# Changing a minibinder at its interface with ribosomal protein eL33

The binder covers a surface of archaeal large ribosomal subunit protein eL33 built from strands, loops and a short stretch of helix. Exposed leucines and glycines offer places to pack, with polar and charged side chains around them. The binder is a helical miniprotein of 93 residues.

Target sequence: MKGIILNYARGKHNQRNHHMLIEIEGVKSREEASRFIGRKVIWKSKTGKKIMGKIVKPHGEKGVVRARFDIGLPGQALGDEVLIR

Starting binder sequence: SEALLARLERPFAYLASLEDPEERDEQAEGFAEFLVPVIEGDLDPGERERFIRAVGEKVRPFLRVFEERLERYRREGREEYVRVLERIIAAAR

Predicted complex (target, then binder):
Amino acid sequence: MKGIILNYARGKHNQRNHHMLIEIEGVKSREEASRFIGRKVIWKSKTGKKIMGKIVKPHGEKGVVRARFDIGLPGQALGDEVLIR
Amino acid sequence: SEALLARLERPFAYLASLEDPEERDEQAEGFAEFLVPVIEGDLDPGERERFIRAVGEKVRPFLRVFEERLERYRREGREEYVRVLERIIAAAR
């Protein structure tokens, strides 16, 4: 299962460098997105470095979720694919 | 490069699809912060100008947010961010 990294999930009072917004391929509703809560996500850099995360909640009313990663993703992750297990 | 611009299409499309102005401004602010290290770190110097022009067109609807962010970077003394954002804003106008 794949997703696309859309942006940092930023709060006005707290910067959450480890939280990202991910659009899940083929998912079109908040109800569908909620079924992914708890799944692992993996971002792999061009050099093969892997950064792991987990889907924590839906974001909005469509197929977008917030995932928390173990460490912050670099800017080059923007628009890149993630693997969802 | 062309591949990098293609990769940004979904993030831009998502940003443009947001109907809530506060959410859209918040996401645009995060996007501005992302673009600086992408331009400075991921692009060969020869490709930066073309990329900045293409990105400028795409960020034109969010120009106010980018201008506000530029002012914040100036106050914080983040010179690299200021230089890059000035170029993006100029290309958007």

Every structure and binding effect described here is computed rather than measured.

On the binder's first helix, Arg7 hydrogen-bonds to the backbone of target Gln76, Arg10 forms a salt bridge with target Glu23, and Pro11 and Tyr14 cover target Leu6. On its second helix, Gln27 hydrogen-bonds to target Asn7, while Phe31 and Phe34 meet target Leu78. Each mutant is made from, and compared with, the current lead, which is initially this starting design.

## Arg10Lys, Glu23Met and Glu33Phe

If Arg10Lys, Glu23Met and Glu33Phe are introduced into the binder, binding is predicted to weaken. Binder Lys10 keeps the salt bridge to target Glu23 and rests against target Ile4. However, binder Met23 loses the hydrogen bond to target His59, and Phe33 only grazes target Arg16. Trading a polar contact for poorly buried hydrophobic groups may explain the loss. The lead stays.

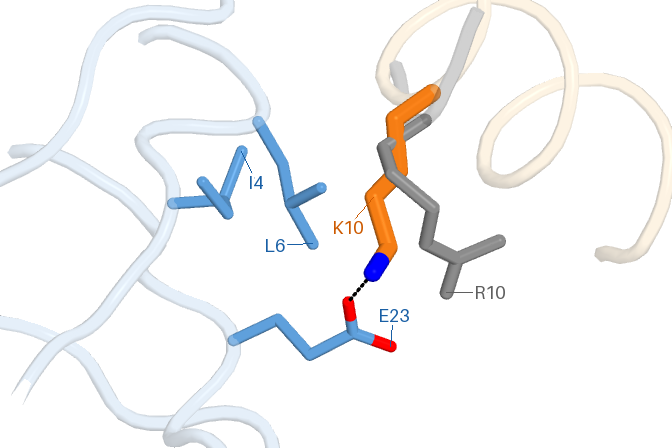
Arg10Lys near target Ile4, Leu6 and Glu23, with the old side chain gray, the new one orange and target residues blue. The close-ups each come from a single predicted structure, whose polar contacts are dashed; the discussion ignores those that don't recur across predictions.

## Arg7Gln, Tyr14Met and Gln27Leu

This mutant is predicted to leave the binder far less able to bind, and it is dropped. It cannot be placed reliably on the target, so only the old contacts offer clues. The changes replace the arginine bonded to target Gln76, the ring covering target Leu6 and Val64, and the amide bonded to target Asn7. Any of these could matter.

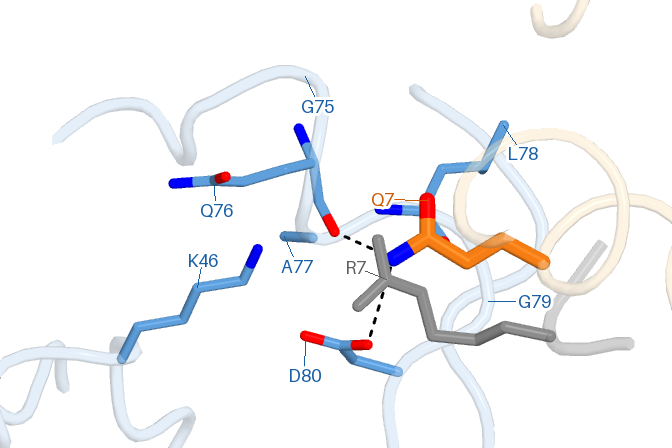
Arg7Gln beside target Gln76, Gly79 and Asp80.

## Gly30Asp, Phe31Tyr and Phe34Ala

Once Gly30Asp, Phe31Tyr and Phe34Ala are in place, the binder is expected to bind about as before. Alanine gives up most of binder Phe34's broad contact with target Asn7, Tyr8, Met20, Gly75 and Leu78. Meanwhile, binder Asp30 meets target Tyr8, and Tyr31 adds a hydrogen bond to the backbone of target Leu6. These gains may offset the missing ring. The lead is unchanged.

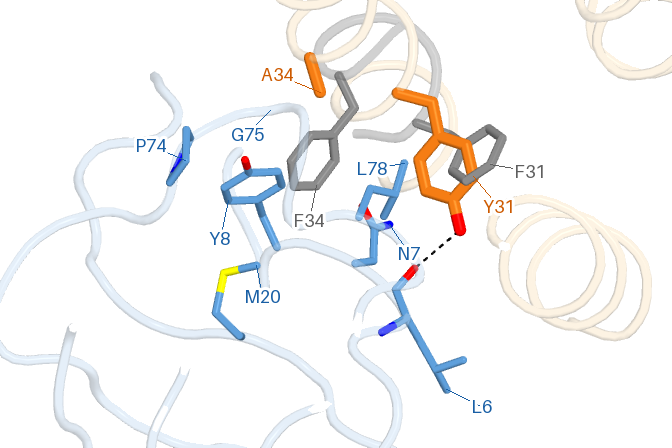
Phe34Ala and Phe31Tyr facing target Leu6, Asn7, Tyr8 and Leu78.

## Arg7Ser, Pro11Thr and Gly30His

This mutant's predicted affinity falls sharply, and it is set aside without a dependable bound structure. Serine is probably too short to reproduce binder Arg7's bond to target Gln76. Threonine puts a hydroxyl where binder Pro11 sits against target Leu6, Leu78 and Gly79, and histidine adds bulk near target Asn7. Their effects cannot be separated.

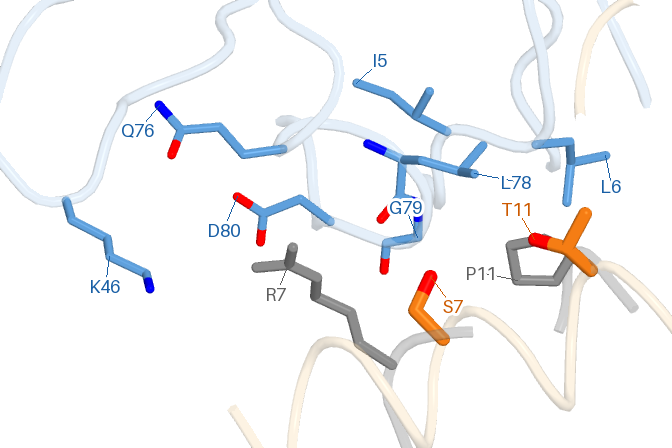
Arg7Ser and Pro11Thr, laid onto the lead's pose, near target Leu6, Gln76 and Gly79.

## Tyr14Val, Glu22Leu, Glu23Lys and Gln27His

If these changes enter the binder, modelled binding weakens greatly, so none is kept. No trustworthy arrangement of the complex emerges. In the lead, binder Glu22 pairs with target Lys12, binder Glu23 bonds to target His59, and Gln27 bonds to target Asn7. Rewriting this polar stretch while shrinking Tyr14 plausibly removes too much support.

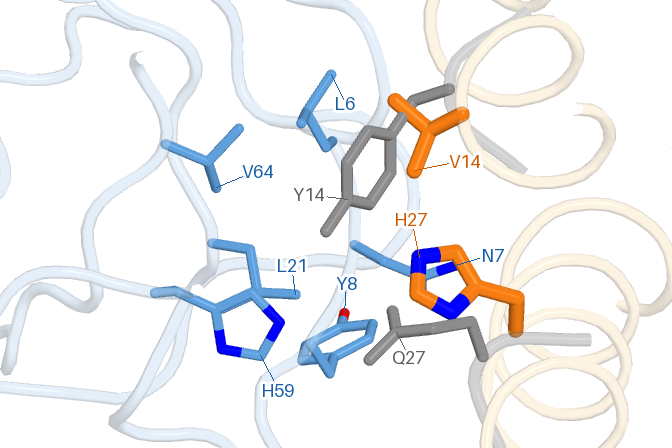
Gln27His and Tyr14Val among target Leu6, Asn7, His59 and Val64.

## Glu33Trp

Glu33Trp is predicted to leave the binder about as able to bind as before. The glutamate, on the second helix, has no lasting target contact, whereas tryptophan lies against target Tyr8. That gain may be cancelled elsewhere: binder Pro11 loses target Leu78, and Arg7 comes near the similarly charged target Lys46. The starting design remains the current lead.

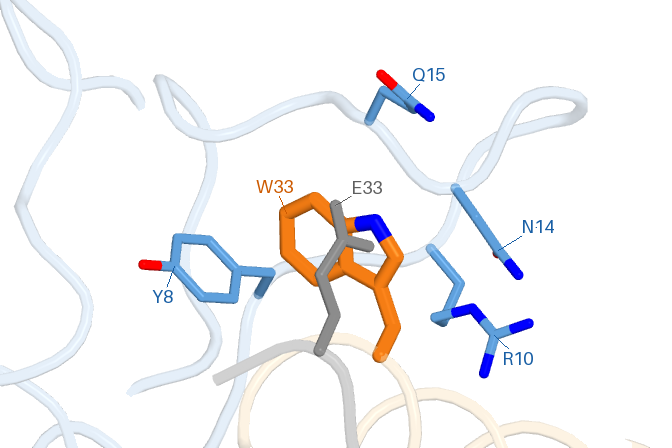
Glu33Trp near target Tyr8, Arg10 and Gln15.

## Arg7Asn, Pro11Trp and Glu26Trp

Once it carries Arg7Asn, Pro11Trp and Glu26Trp, the binder is expected to bind far more loosely. Its position on the target becomes uncertain. Asparagine lacks arginine's reach and charge, and tryptophan may not fit where binder Pro11 approaches target Gly79. Binder Glu26 has only glancing contacts to lose. The mutant is discarded.

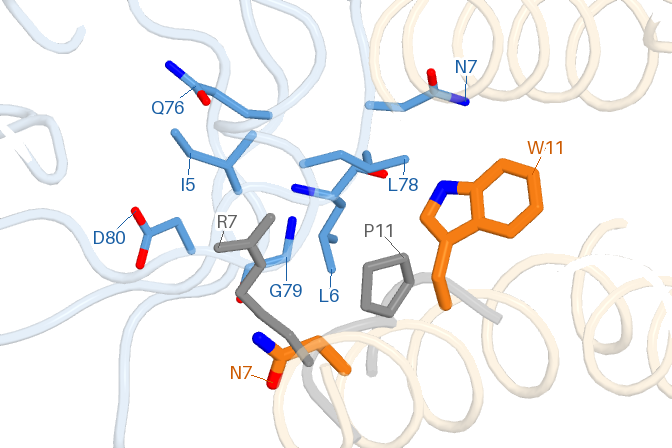
Arg7Asn and Pro11Trp, overlaid on the lead's pose, by target Leu6, Leu78 and Gly79.

## Leu8His, Tyr14Leu, Glu33Val and Phe34His

This mutant's computed affinity drops steeply, and the lead stands. With no reliable complex, the new contacts are unknown. Binder Leu8 and Phe34 both touch target Leu78 in the lead, and the more polar histidine may suit that hydrophobic patch poorly. Losing binder Tyr14's ring could add to the cost.

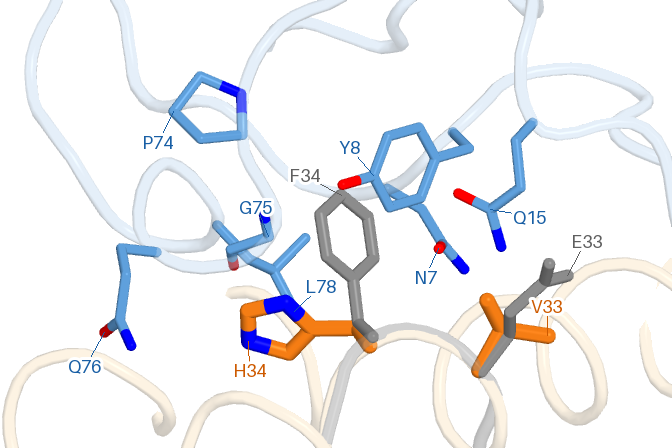
Phe34His and Glu33Val near target Tyr8, Gly75 and Leu78.

## Glu33Asp, Asp42Arg and Arg69Lys

If Glu33Asp, Asp42Arg and Arg69Lys are introduced, predicted binding stays about the same. Binder Arg42 gains a hydrogen bond to the backbone of target Gln76 but brings its positive charge near target Lys46, so attraction and repulsion may balance. Binder Asp33 merely brushes target Tyr8, and position 69, on the fourth helix, makes no lasting contact. Nothing is carried forward.

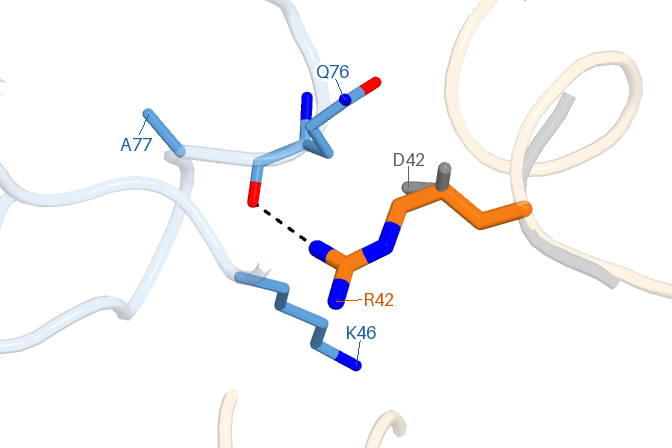
Asp42Arg beside target Lys46, Gln76 and Ala77.

## Gln27Gly

Gln27Gly is predicted to leave the binder better able to bind, and this mutant becomes the current lead. Glycine gives up the side-chain hydrogen bond to target Asn7 but keeps the backbone one. Binder Phe34 gains target Asn17, while Pro11 and Phe31 lose target Leu78. These contacts do not readily explain the gain. Glycine usually destabilizes a helix, but here its lack of a side chain may let the second helix settle more comfortably against the target strand.

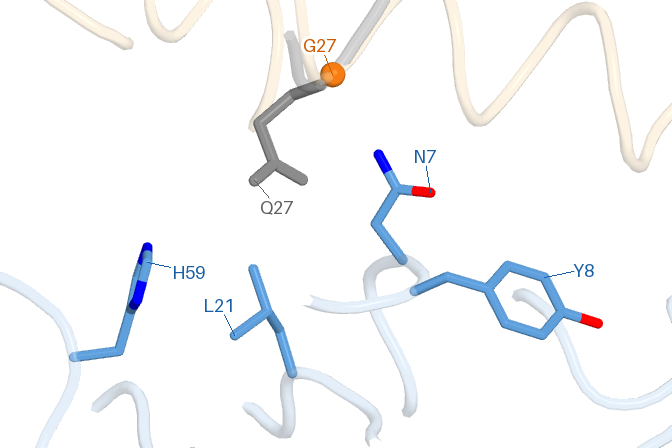
Gln27Gly facing target Asn7, Tyr8, Leu21 and His59.

## Arg78Glu

Once Arg78Glu is made, the binder is expected to bind more loosely, so arginine stays. Neither side chain at this binder loop position holds a target contact. Elsewhere, binder Glu33 loses target Gln15 and Phe34 loses target Asn17. The charge reversal may act indirectly, but local contacts give no explanation.

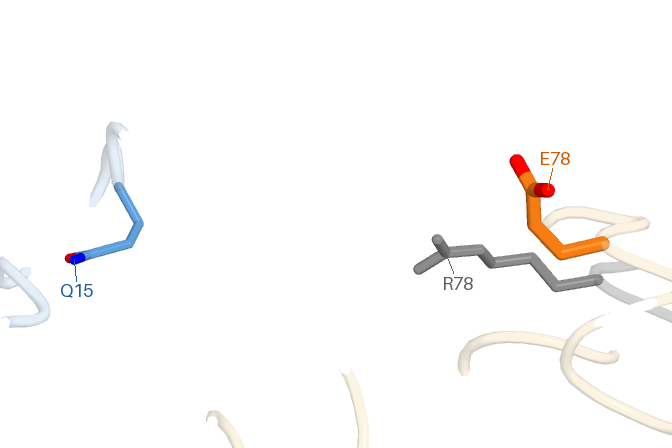
Arg78Glu shown with target Gln15.

## Glu23Asp, Glu26Asp and Gly27Asp

This mutant's modelled affinity decreases, and it is not kept. The shorter binder Asp23 no longer reaches target His59, and Asp26 only skims target Arg10 and Lys12. Binder Asp27 restores a side-chain hydrogen bond to target Asn7. As with glutamine, that bond may not repay the cost of fitting a side chain here.

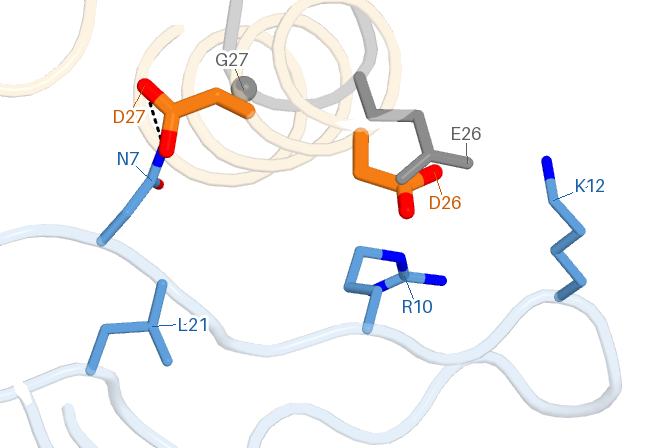
Gly27Asp and Glu26Asp near target Asn7, Arg10 and Lys12.

## Arg7Lys, Ser17Thr, Glu26Gln and Val59Ile

If these changes are introduced, binding is predicted to improve, and all pass into the current lead. Binder Lys7 preserves what arginine does in the preceding lead: bonding to target Gln76's backbone, lying over Gly79 and pairing with Asp80. Binder Gln26 gains a backbone hydrogen bond to target Asn7 and leans on target Arg10. Binder Tyr14 also reaches target Leu21, and Pro11 and Phe31 regain target Leu78. Binder Thr17 and Ile59 make no lasting contacts, though no single change can be credited.

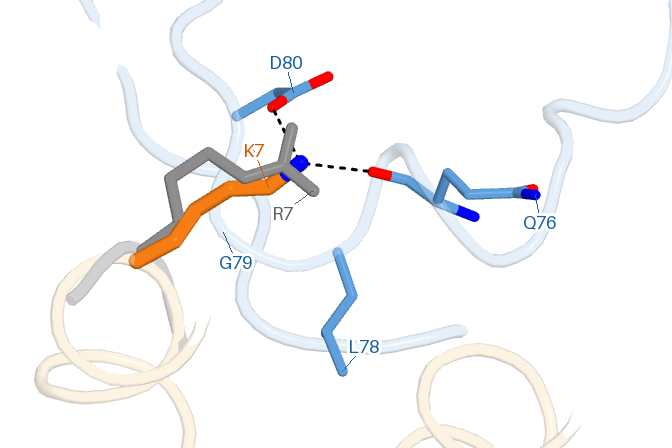
Arg7Lys beside target Gln76, Leu78, Gly79 and Asp80.

## Pro21Asp, Glu29Ala and Phe31Leu

This mutant is expected to leave the binder better able to bind, and it becomes the current lead. The contacts do not show why. Binder Leu31 still meets target Leu78, but binder Leu8, Pro11 and Phe34 lose it, and Ala29 gives up a salt bridge to target Arg10. Binder Asp21 has no lasting target contact. Aspartate often stabilizes the start of a helix, which is one possible contribution.

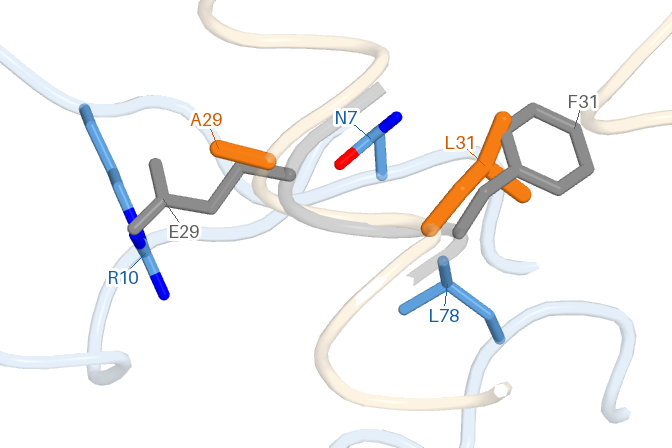
Phe31Leu and Glu29Ala with target Asn7, Arg10 and Leu78.

## Glu33Asp

Once Glu33Asp is made alone, the binder is predicted to bind far more loosely, so glutamate stays. The shorter side chain trades contact with target Tyr8 for a salt bridge to target Arg10, and binder Leu31 loses target Leu78. The new pairing may draw the helix away from its packing. The same change looks harmless in the earlier combination, where Glu33 has no steady hold on target Tyr8 to lose.

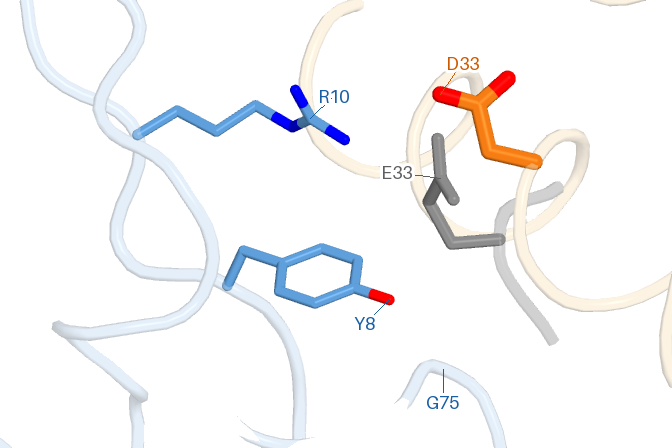
Glu33Asp near target Tyr8, Arg10 and Gly75.

## Tyr14Leu

The Tyr14Leu mutant's predicted affinity decreases. In the current lead, binder Tyr14 spans target Leu6 and Leu21 and hydrogen-bonds to target His59. Leucine retains only the Leu6 contact. This site seems to reward a broad ring tipped with a polar group, consistent with the earlier combinations that replace it. Tyrosine is retained.

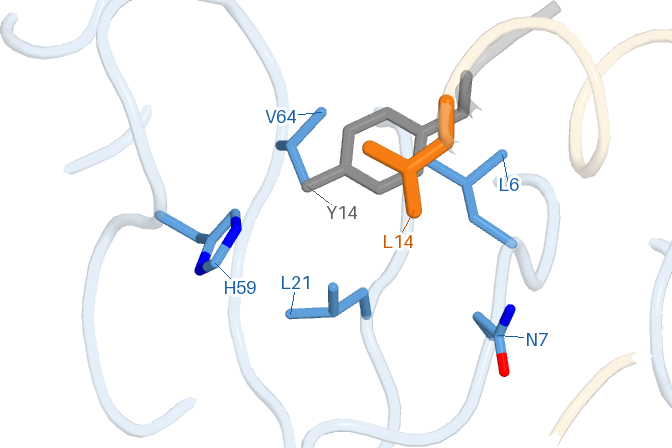
Tyr14Leu among target Leu6, Leu21, His59 and Val64.

## Lys7Ala, Arg10Tyr, Glu33Trp and Asp42Asn

If these changes are introduced, computed binding weakens drastically, with no credible placement on the target. Replacing binder Lys7 and Arg10 removes the positive charges that pair with target Asp80 and Glu23, a plausible cause. The lead's contacts with target Tyr8 and Gln76 may also suffer. The lead is unchanged.

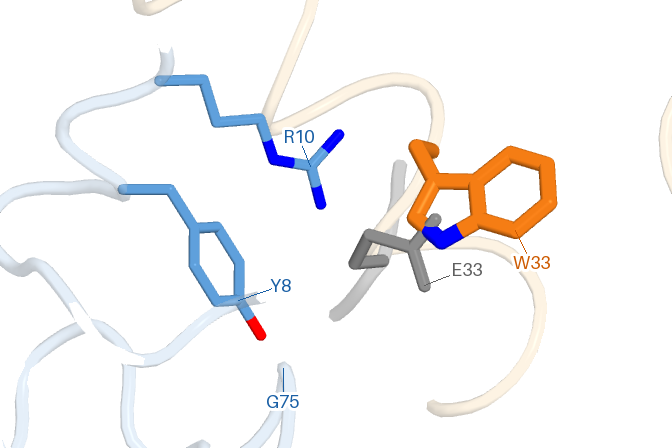
Glu33Trp, superimposed on the lead's pose, near target Tyr8, Arg10 and Gly75.

## Glu23Asn, Glu33Ile and Asp42Ser

This mutant is predicted to leave the binder much less able to bind, and it is dropped. Binder Ile33 still touches target Tyr8, but Ser42 loses the hydrogen bond to target Gln76, and Asn23 loses a faint contact with target His59. The backbone bond to target Asn7 moves from binder Gly27 to Gln26, and binder Phe34 trades target Gly75 for Leu78, suggesting that the second helix shifts.

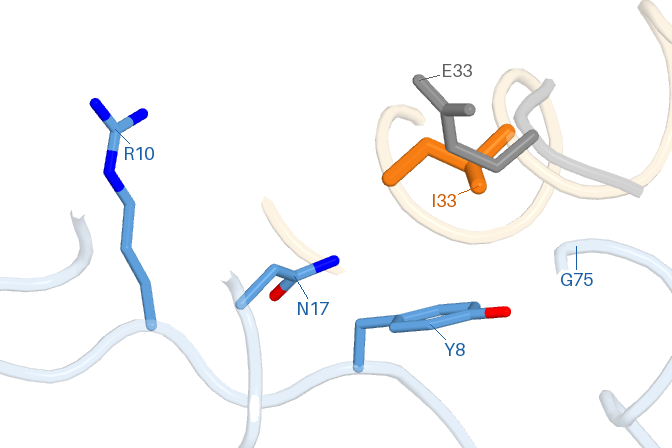
Glu33Ile beside target Tyr8, Arg10, Asn17 and Gly75.

## The resulting design and what eL33 wants

The best design is the lead established by Pro21Asp, Glu29Ala and Phe31Leu, which also carries Gln27Gly, Arg7Lys, Ser17Thr, Glu26Gln and Val59Ile. It is predicted to bind far better than the starting design, with a confidently modelled interface.

Final binder sequence: SEALLAKLERPFAYLATLEDDEERDQGAAGLAEFLVPVIEGDLDPGERERFIRAVGEKIRPFLRVFEERLERYRREGREEYVRVLERIIAAAR

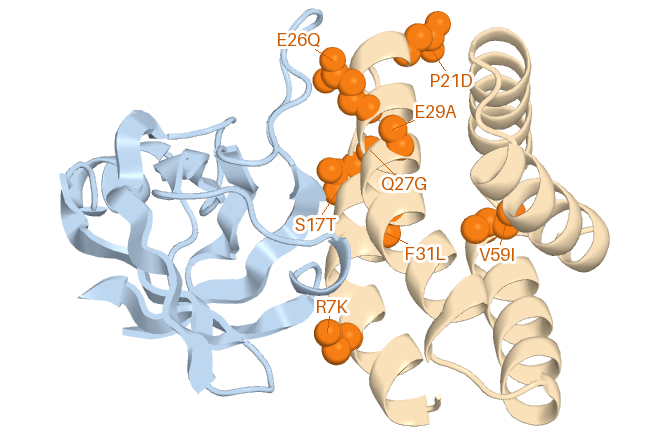
The final complex, with the target pale blue, the binder pale orange and side chains that differ from the start as orange spheres.

On the binder's first helix, the predictions favor long, positive side chains at positions 7 and 10, facing target Asp80 and Glu23. Compact Pro11 fits against target Leu6 and Gly79, while Tyr14 links target Leu6, Leu21 and His59. Of these preferences, only tyrosine's is tested alone.

On the second helix, they favor Gly27, whose backbone bonds to target Asn7, and a hydrophobic residue such as Leu31 against target Leu78. Binder Glu33 covers target Tyr8, and Asp42 bonds to target Gln76. Binder Phe34 rests on target Gly75 and Gln76, although alanine is tolerated there alongside neighboring changes.

The predictions argue against removing the charge at binder position 7, adding bulk at 11 or 27, replacing Tyr14, shortening Glu33 in the final setting, or reversing the charge at 78. They favor preserving the fit of both helices over adding a hydrogen bond or salt bridge that disturbs it.